# Designing a nanobody against a Shewanella RelE family toxin

The target is a type II toxin-antitoxin system RelE family toxin from Shewanella.

Target sequence: MALSVNWSNSARRQLKAIDTKFKSAILADIDLLSNKQTTGLDICKMMKAKDTFRIRVGDYRIVFVYTRTEPKAIYIEAIGSRGDVYK

Starting nanobody, numbered sequentially along the chain: QVQLVESGGGLVQAGGSLRLSCAASGRTSSIYYMGWFRQAPGKEREFVAVVDVDLGGTDYAHSVKGRFTISRDNAKNTVYLQMNSLKPEDTAVYYCAVKASTEGGSSYAYWGQGTQVTVSS

In silico complex, binder last:
């Protein structure tokens, strides 16, 4: 039932650079996403990219791709703020 | 094969509200996105709102952000468009649409009949 979560090398580096306070919030929301417990998440569909979404956590945005063919998974592409990765 | 039945359109004064509904039936397990489009006389059909059926992620046209809310009742395969603070510029035929493919092209495979929304000043 839970979705597997895969991280790009870029996203792993970006997460490491984030202050611990905000990192914890980001990881908590990704855990909720992986369990499809998305009611409280601020998820936006990015219309110009195939099956690409972002979650807003404070000033940060997490960009991910959702693979709908089996096995279903999420792939975290990037994490950033103020448009670093989101334009 | 997916069938879409729309309801909730009508005439409303500026500043008012309407709620549109779209019920999907048939092979609904293949639906990935449900959304709304609209077309005013003499204009091209334009995107209004979309919701992902698995993750609940939404998006909106810039012109309706903050005024319109798309939502979905997962148990009934029904999508709603709550339209608040309506303006005469919102006058259009509103179409429900679904996409059942993960392909990069955003082609919607199934469309409803449309429901007229008229906003008087």

All structures and binding outcomes here are computer predictions, not measurements.

## Design 1

What happens when the nanobody takes tyrosine 32 to phenylalanine in CDR1, plus aspartate 52 to glycine and glycine 56 to phenylalanine in CDR2?

Predicted affinity falls, and no reliable pose emerges. Gly52 cannot keep the aspartate's salt bridge to target Arg68, and Phe56 adds bulk beside target Thr38. Either could contribute.

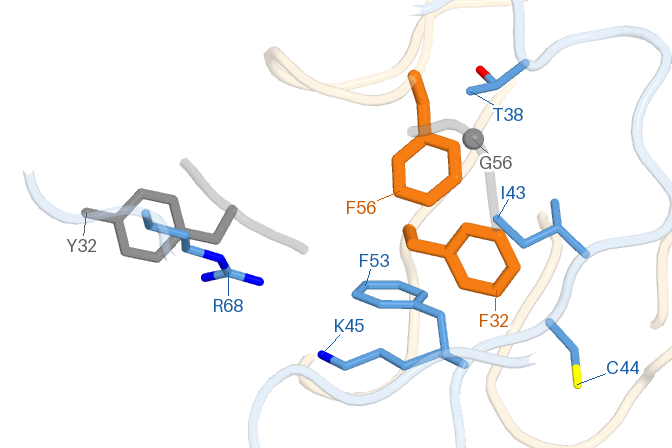
Glycine 56 to phenylalanine and tyrosine 32 to phenylalanine near target Thr38 and Arg68, with old side chains gray, new ones orange and target residues blue. The close-ups each come from a single predicted structure, whose polar contacts are dashed; the description keeps to bonds found in a majority of the models.

## Design 2

How does the starting nanobody fare with tyrosine 32 to asparagine, aspartate 54 to glutamate and aspartate 59 to serine?

Predicted affinity drops, leaving the binding mode uncertain. In CDR2, Asp54 hydrogen-bonded to target Tyr66 and paired with Arg68 and Lys72. Glutamate's extra length may upset that geometry, though the other mutations could be responsible.

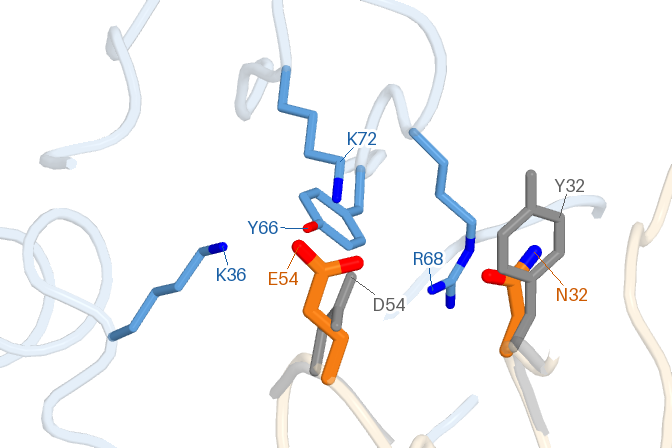
Aspartate 54 to glutamate and tyrosine 32 to asparagine, overlaid on the earlier pose near target Tyr66, Arg68 and Lys72.

## Design 3

What does tyrosine 32 to glutamate do alone?

Predicted affinity rises, making this the working design. Glu32 lies against target Arg68 as the tyrosine did, and its negative charge plausibly suits that positive neighbor. The nanobody's Tyr33 also gains contact with target Phe53.

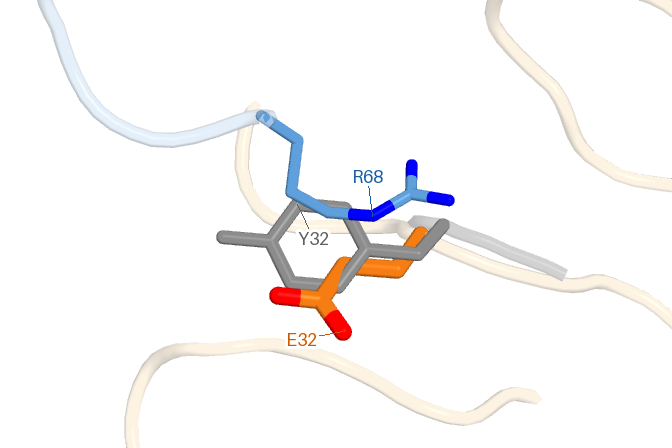
Tyrosine 32 to glutamate beside target Arg68.

## Design 4

How does CDR2 respond to aspartate 52 to phenylalanine, aspartate 54 to glutamate and leucine 55 to phenylalanine?

Predicted affinity falls sharply, with no dependable pose. Leu55 sat in a hydrophobic patch formed by target Leu33, Phe53, Phe64 and Tyr66. A rigid ring may fit poorly there, while Phe52 gives up the charge that paired with target Arg68.

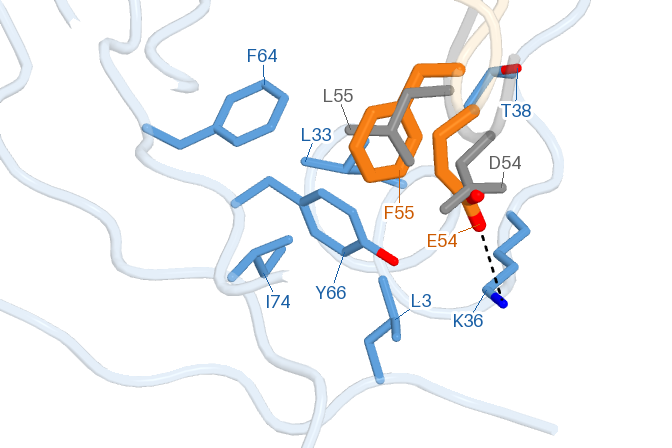
Leucine 55 to phenylalanine and aspartate 54 to glutamate near target Leu33, Phe64 and Tyr66.

## Design 5

What follows from tyrosine 33 to asparagine in CDR1?

Predicted affinity rises, and the working design keeps Asn33. The tyrosine touched target Lys45, Phe53 and Arg68 and hydrogen-bonded to Asp51 and Arg68, whereas asparagine retains only Lys45. The nanobody's Val50 now meets target Met47, so a smaller residue may let the surfaces settle differently, but the contacts do not fully explain the gain.

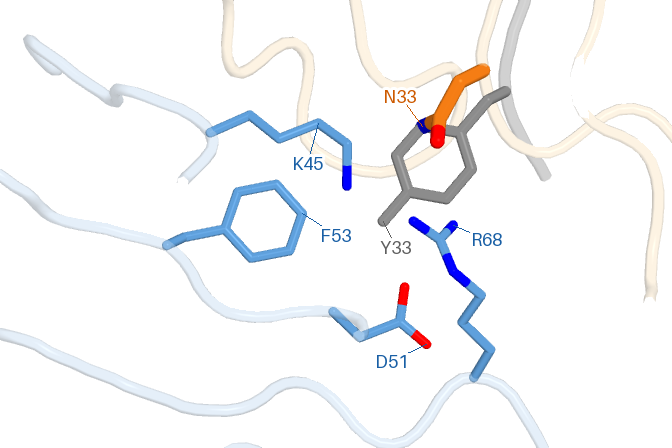
Tyrosine 33 to asparagine among target Lys45, Asp51, Phe53 and Arg68.

## Design 6

What is the effect of asparagine 33 to glutamate, aspartate 52 to glutamate and aspartate 54 to methionine?

There is a large fall in predicted affinity, and the pose becomes uncertain. Both nanobody aspartates formed salt bridges with target Arg68. Lengthening one and removing the other's charge could disrupt that arrangement, although no mutation is isolated.

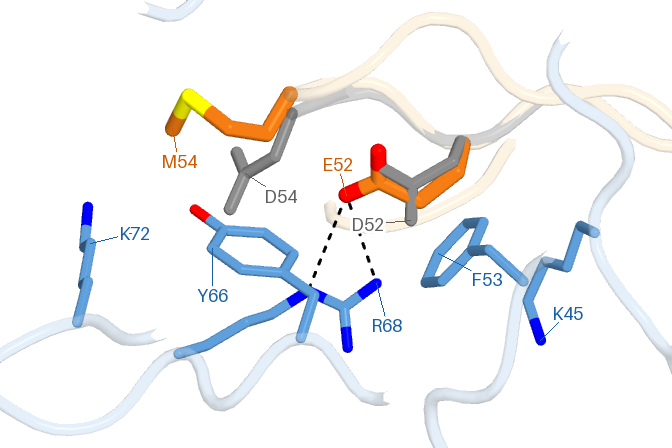
Aspartate 52 to glutamate and aspartate 54 to methionine near target Phe53, Tyr66 and Arg68.

## Design 7

How do glutamate 32 to aspartate, valine 50 to isoleucine and glycine 57 to phenylalanine affect the working design?

Predicted affinity drops steeply, without a credible pose. Asp32 has less reach toward target Arg68, and Ile50 adds bulk by Met47. In CDR2, Gly57 only grazed target Ile43 and Lys45, but there may be no room for a ring.

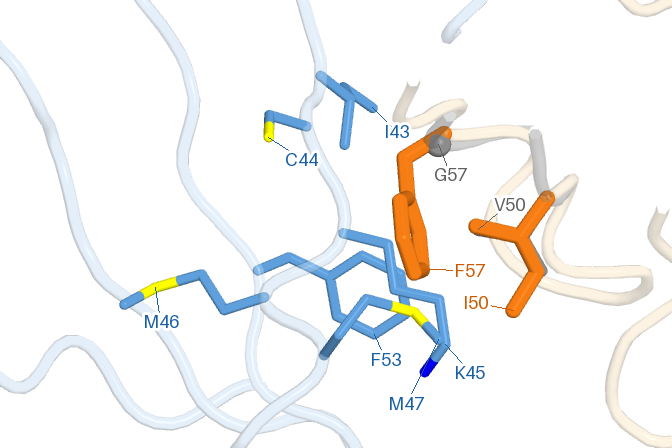
Glycine 57 to phenylalanine and valine 50 to isoleucine, overlaid on the earlier pose near target Ile43, Lys45 and Met47.

## Design 8

What comes of aspartate 52 to threonine alone?

Predicted affinity falls sharply, and the nanobody cannot be placed reliably. Asp52 rested against target Phe53 and paired with Arg68. Neutral, branched threonine cannot form that salt bridge, which appears to outweigh any repulsion from nearby target Asp51.

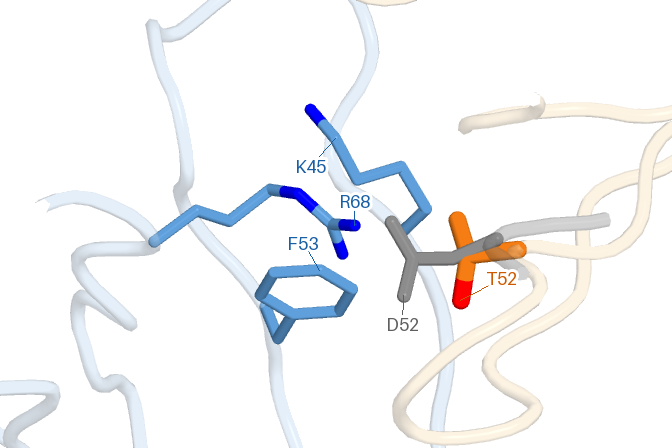
Aspartate 52 to threonine near target Lys45, Phe53 and Arg68.

## Design 9

What does threonine 58 to glutamate do in CDR2?

Predicted affinity holds about level, so Thr58 stays. Its backbone hydrogen-bonded to the backbone of target Ile43 and Lys45, and Glu58 keeps the Lys45 bond. Gripping this target strand through the main chain probably leaves some freedom in the side chain.

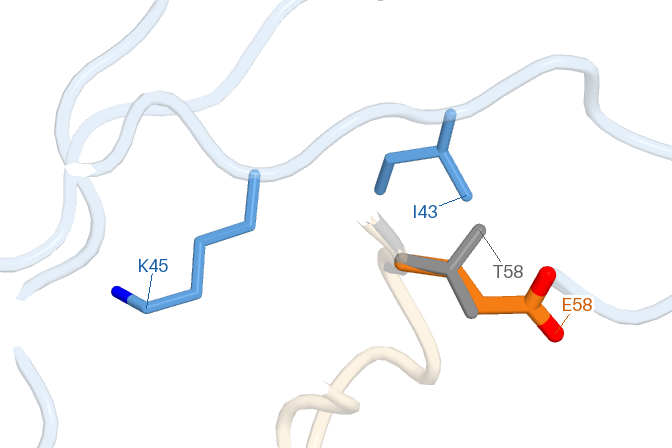
Threonine 58 to glutamate beside target Ile43 and Lys45.

## Design 10

What happens with leucine 55 to methionine, threonine 58 to glutamine and aspartate 59 to serine?

Predicted affinity rises, and all three enter the working design. Met55 loses leucine's backbone hydrogen bond to target Thr38 but touches Leu33 as well as Phe53, Phe64 and Tyr66. Its flexible chain may fill that patch better, though the credit cannot be divided. Gln58 preserves the backbone bonds, and Ser59 still meets target Met47.

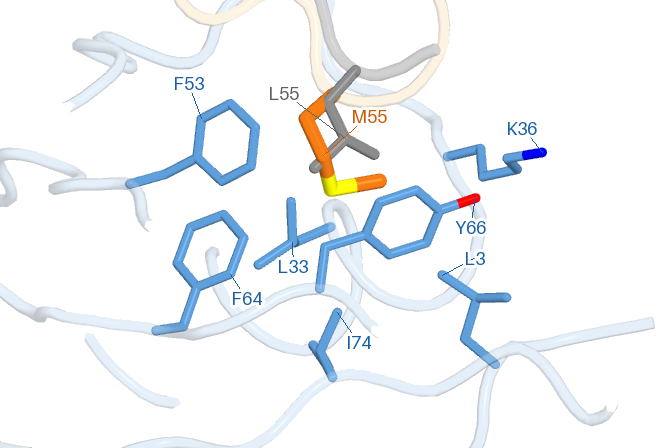
Leucine 55 to methionine among target Leu33, Phe53, Phe64 and Tyr66.

## Design 11

How does asparagine 33 to glutamate fare alongside lysine 99 to arginine and alanine 109 to tyrosine in CDR3?

Predicted affinity climbs, and the working design adopts all three. Glu33 turns a glancing contact with target Lys45 into a salt bridge. Position 99, previously without steady contact, now pairs with target Asp51, while Tyr109 makes no lasting contact.

Together, the new pairs may outweigh nearby like charges, the lost bridges from nanobody Glu32 and Asp54 to target Arg68, and Gln58's lost bond to target Ile43.

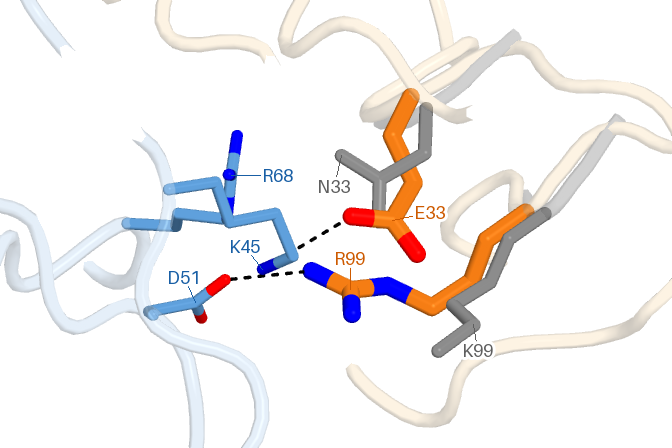
Lysine 99 to arginine and asparagine 33 to glutamate near target Lys45, Asp51 and Arg68.

## Design 12

What results from valine 50 to leucine, aspartate 52 to tyrosine and methionine 55 to tyrosine?

Predicted affinity plunges, and no trustworthy pose remains. All three enlarge CDR2 side chains that already touched the target, so crowding is plausible. Tyr52 also forfeits the salt bridge to target Arg68.

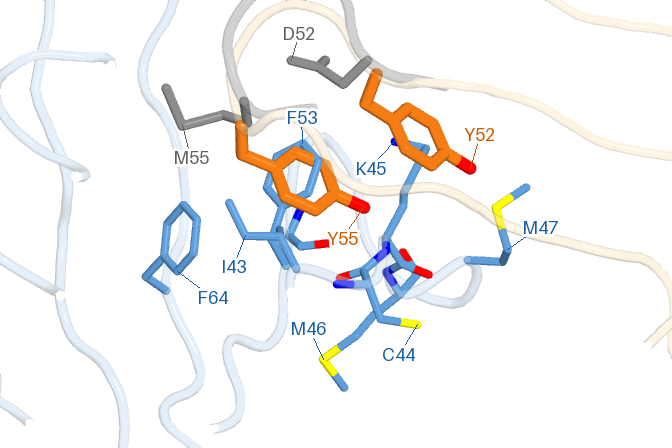
Methionine 55 to tyrosine and aspartate 52 to tyrosine, overlaid on the earlier pose near target Lys45, Phe53 and Phe64.

## Design 13

What about glutamate 32 to glutamine, aspartate 52 to tyrosine and methionine 55 to valine?

Predicted affinity falls a long way, with the pose unresolved. Two negative charges disappear beside target Arg68, and valine may be too short for the hydrophobic patch. Design 8 suggests that losing Asp52 could be enough.

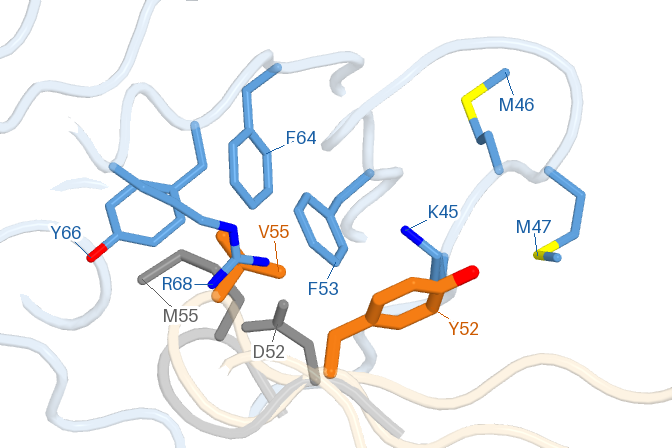
Methionine 55 to valine and aspartate 52 to tyrosine, overlaid on the earlier pose near target Phe53, Phe64 and Arg68.

## Design 14

What does glycine 57 to tyrosine do by itself?

A steep fall in predicted affinity follows, with no reliable pose. Gly57 skimmed target Ile43, Cys44, Lys45 and Phe53. As design 7 also suggests, these light contacts probably mark a tight space, or the loop needs glycine's backbone freedom.

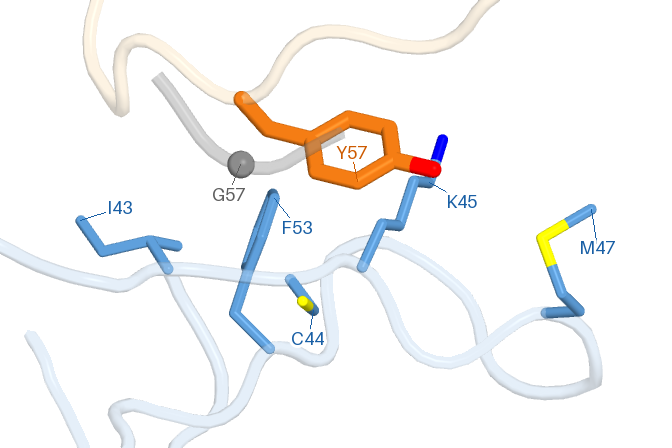
Glycine 57 to tyrosine near target Ile43, Cys44, Lys45 and Phe53.

## Design 15

How does aspartate 52 to asparagine compare with the working design?

Predicted affinity falls sharply. Asn52 keeps the contact with target Phe53 but loses the Arg68 salt bridge, and new backbone hydrogen bonds from nanobody Ser29 and Ile31 to that arginine do not compensate. Since the two side chains are similar in shape, charge is probably what matters.

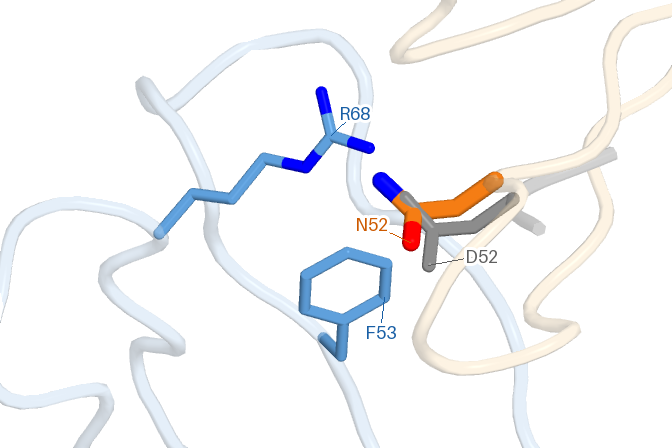
Aspartate 52 to asparagine beside target Phe53 and Arg68.

## Design 16

What happens with glutamate 33 to tyrosine, methionine 55 to leucine and serine 59 to aspartate, all starting residues?

Predicted affinity falls. Tyr33 touches target Lys45 and Met47 without a salt bridge, Leu55 trades target Leu33 for the Thr38 hydrogen bond, and Asp59 shifts to target Cys44. Nanobody Asp54 also switches from target Lys36 to Arg68. The lost Lys45 bridge and reduced hydrophobic contact may both matter.

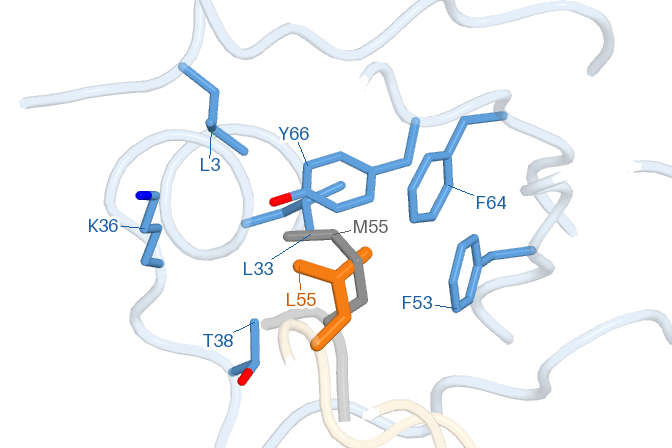
Methionine 55 to leucine among target Leu33, Thr38, Phe53, Phe64 and Tyr66.

## Design 17

What is the effect of glutamate 32 to tryptophan?

Predicted affinity is essentially unchanged, so Glu32 stays. Trp32 also lies against target Arg68, and nanobody Glu33 gains a salt bridge to that arginine. Charge at position 32 seems dispensable in this setting, perhaps because its neighbor supplies it.

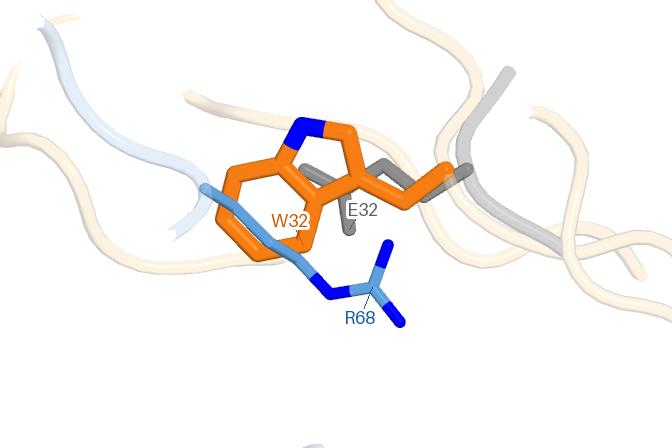
Glutamate 32 to tryptophan beside target Arg68.

## The overall best design

Design 11 ranks highest, with a confidently modelled interface and predicted affinity far above the start. It carries Glu32, Glu33, Met55, Gln58, Ser59, Arg99 and Tyr109.

Final sequence: QVQLVESGGGLVQAGGSLRLSCAASGRTSSIEEMGWFRQAPGKEREFVAVVDVDMGGQSYAHSVKGRFTISRDNAKNTVYLQMNSLKPEDTAVYYCAVRASTEGGSSYYYWGQGTQVTVSS

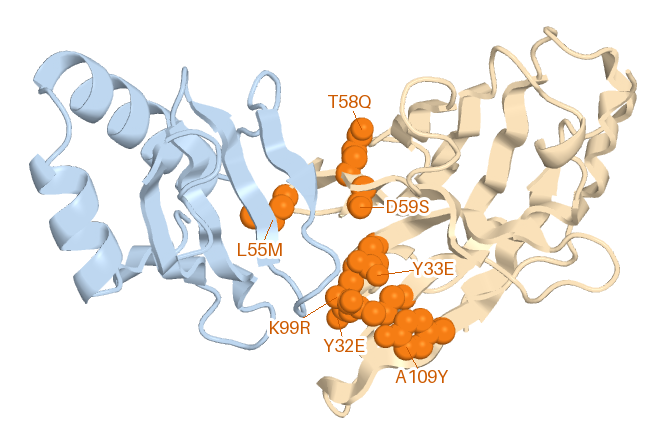
The whole final complex, with the target pale blue, the nanobody pale orange and side chains that differ from the start as orange spheres.

## What this target wants from a binder

The predictions favor an interface carried mainly by CDR2. The clearest preferences are nanobody Asp52, paired with target Arg68, and Gly57, close to the target strand from Ile43 to Lys45. Nanobody position 55 appears to suit a flexible hydrophobic side chain such as methionine against target Leu33, Phe53, Phe64 and Tyr66. Asp54 adds bonds to target Lys36 and Tyr66, while position 58 binds through its backbone and tolerates several polar residues. Nanobody Phe47, Val50 and Ser59 cover target Met47.

Outside CDR2, the predictions favor complementary charges: Glu33 facing target Lys45 and Arg99 facing target Asp51, although these arrived together. Position 32 accepts glutamate or tryptophan against target Arg68.

They disfavor neutralizing Asp52, placing a ring at position 57 and keeping tyrosine at position 33. Replacing Asp54 or putting an aromatic residue at position 55 also looks risky, though both were tried only alongside other mutations.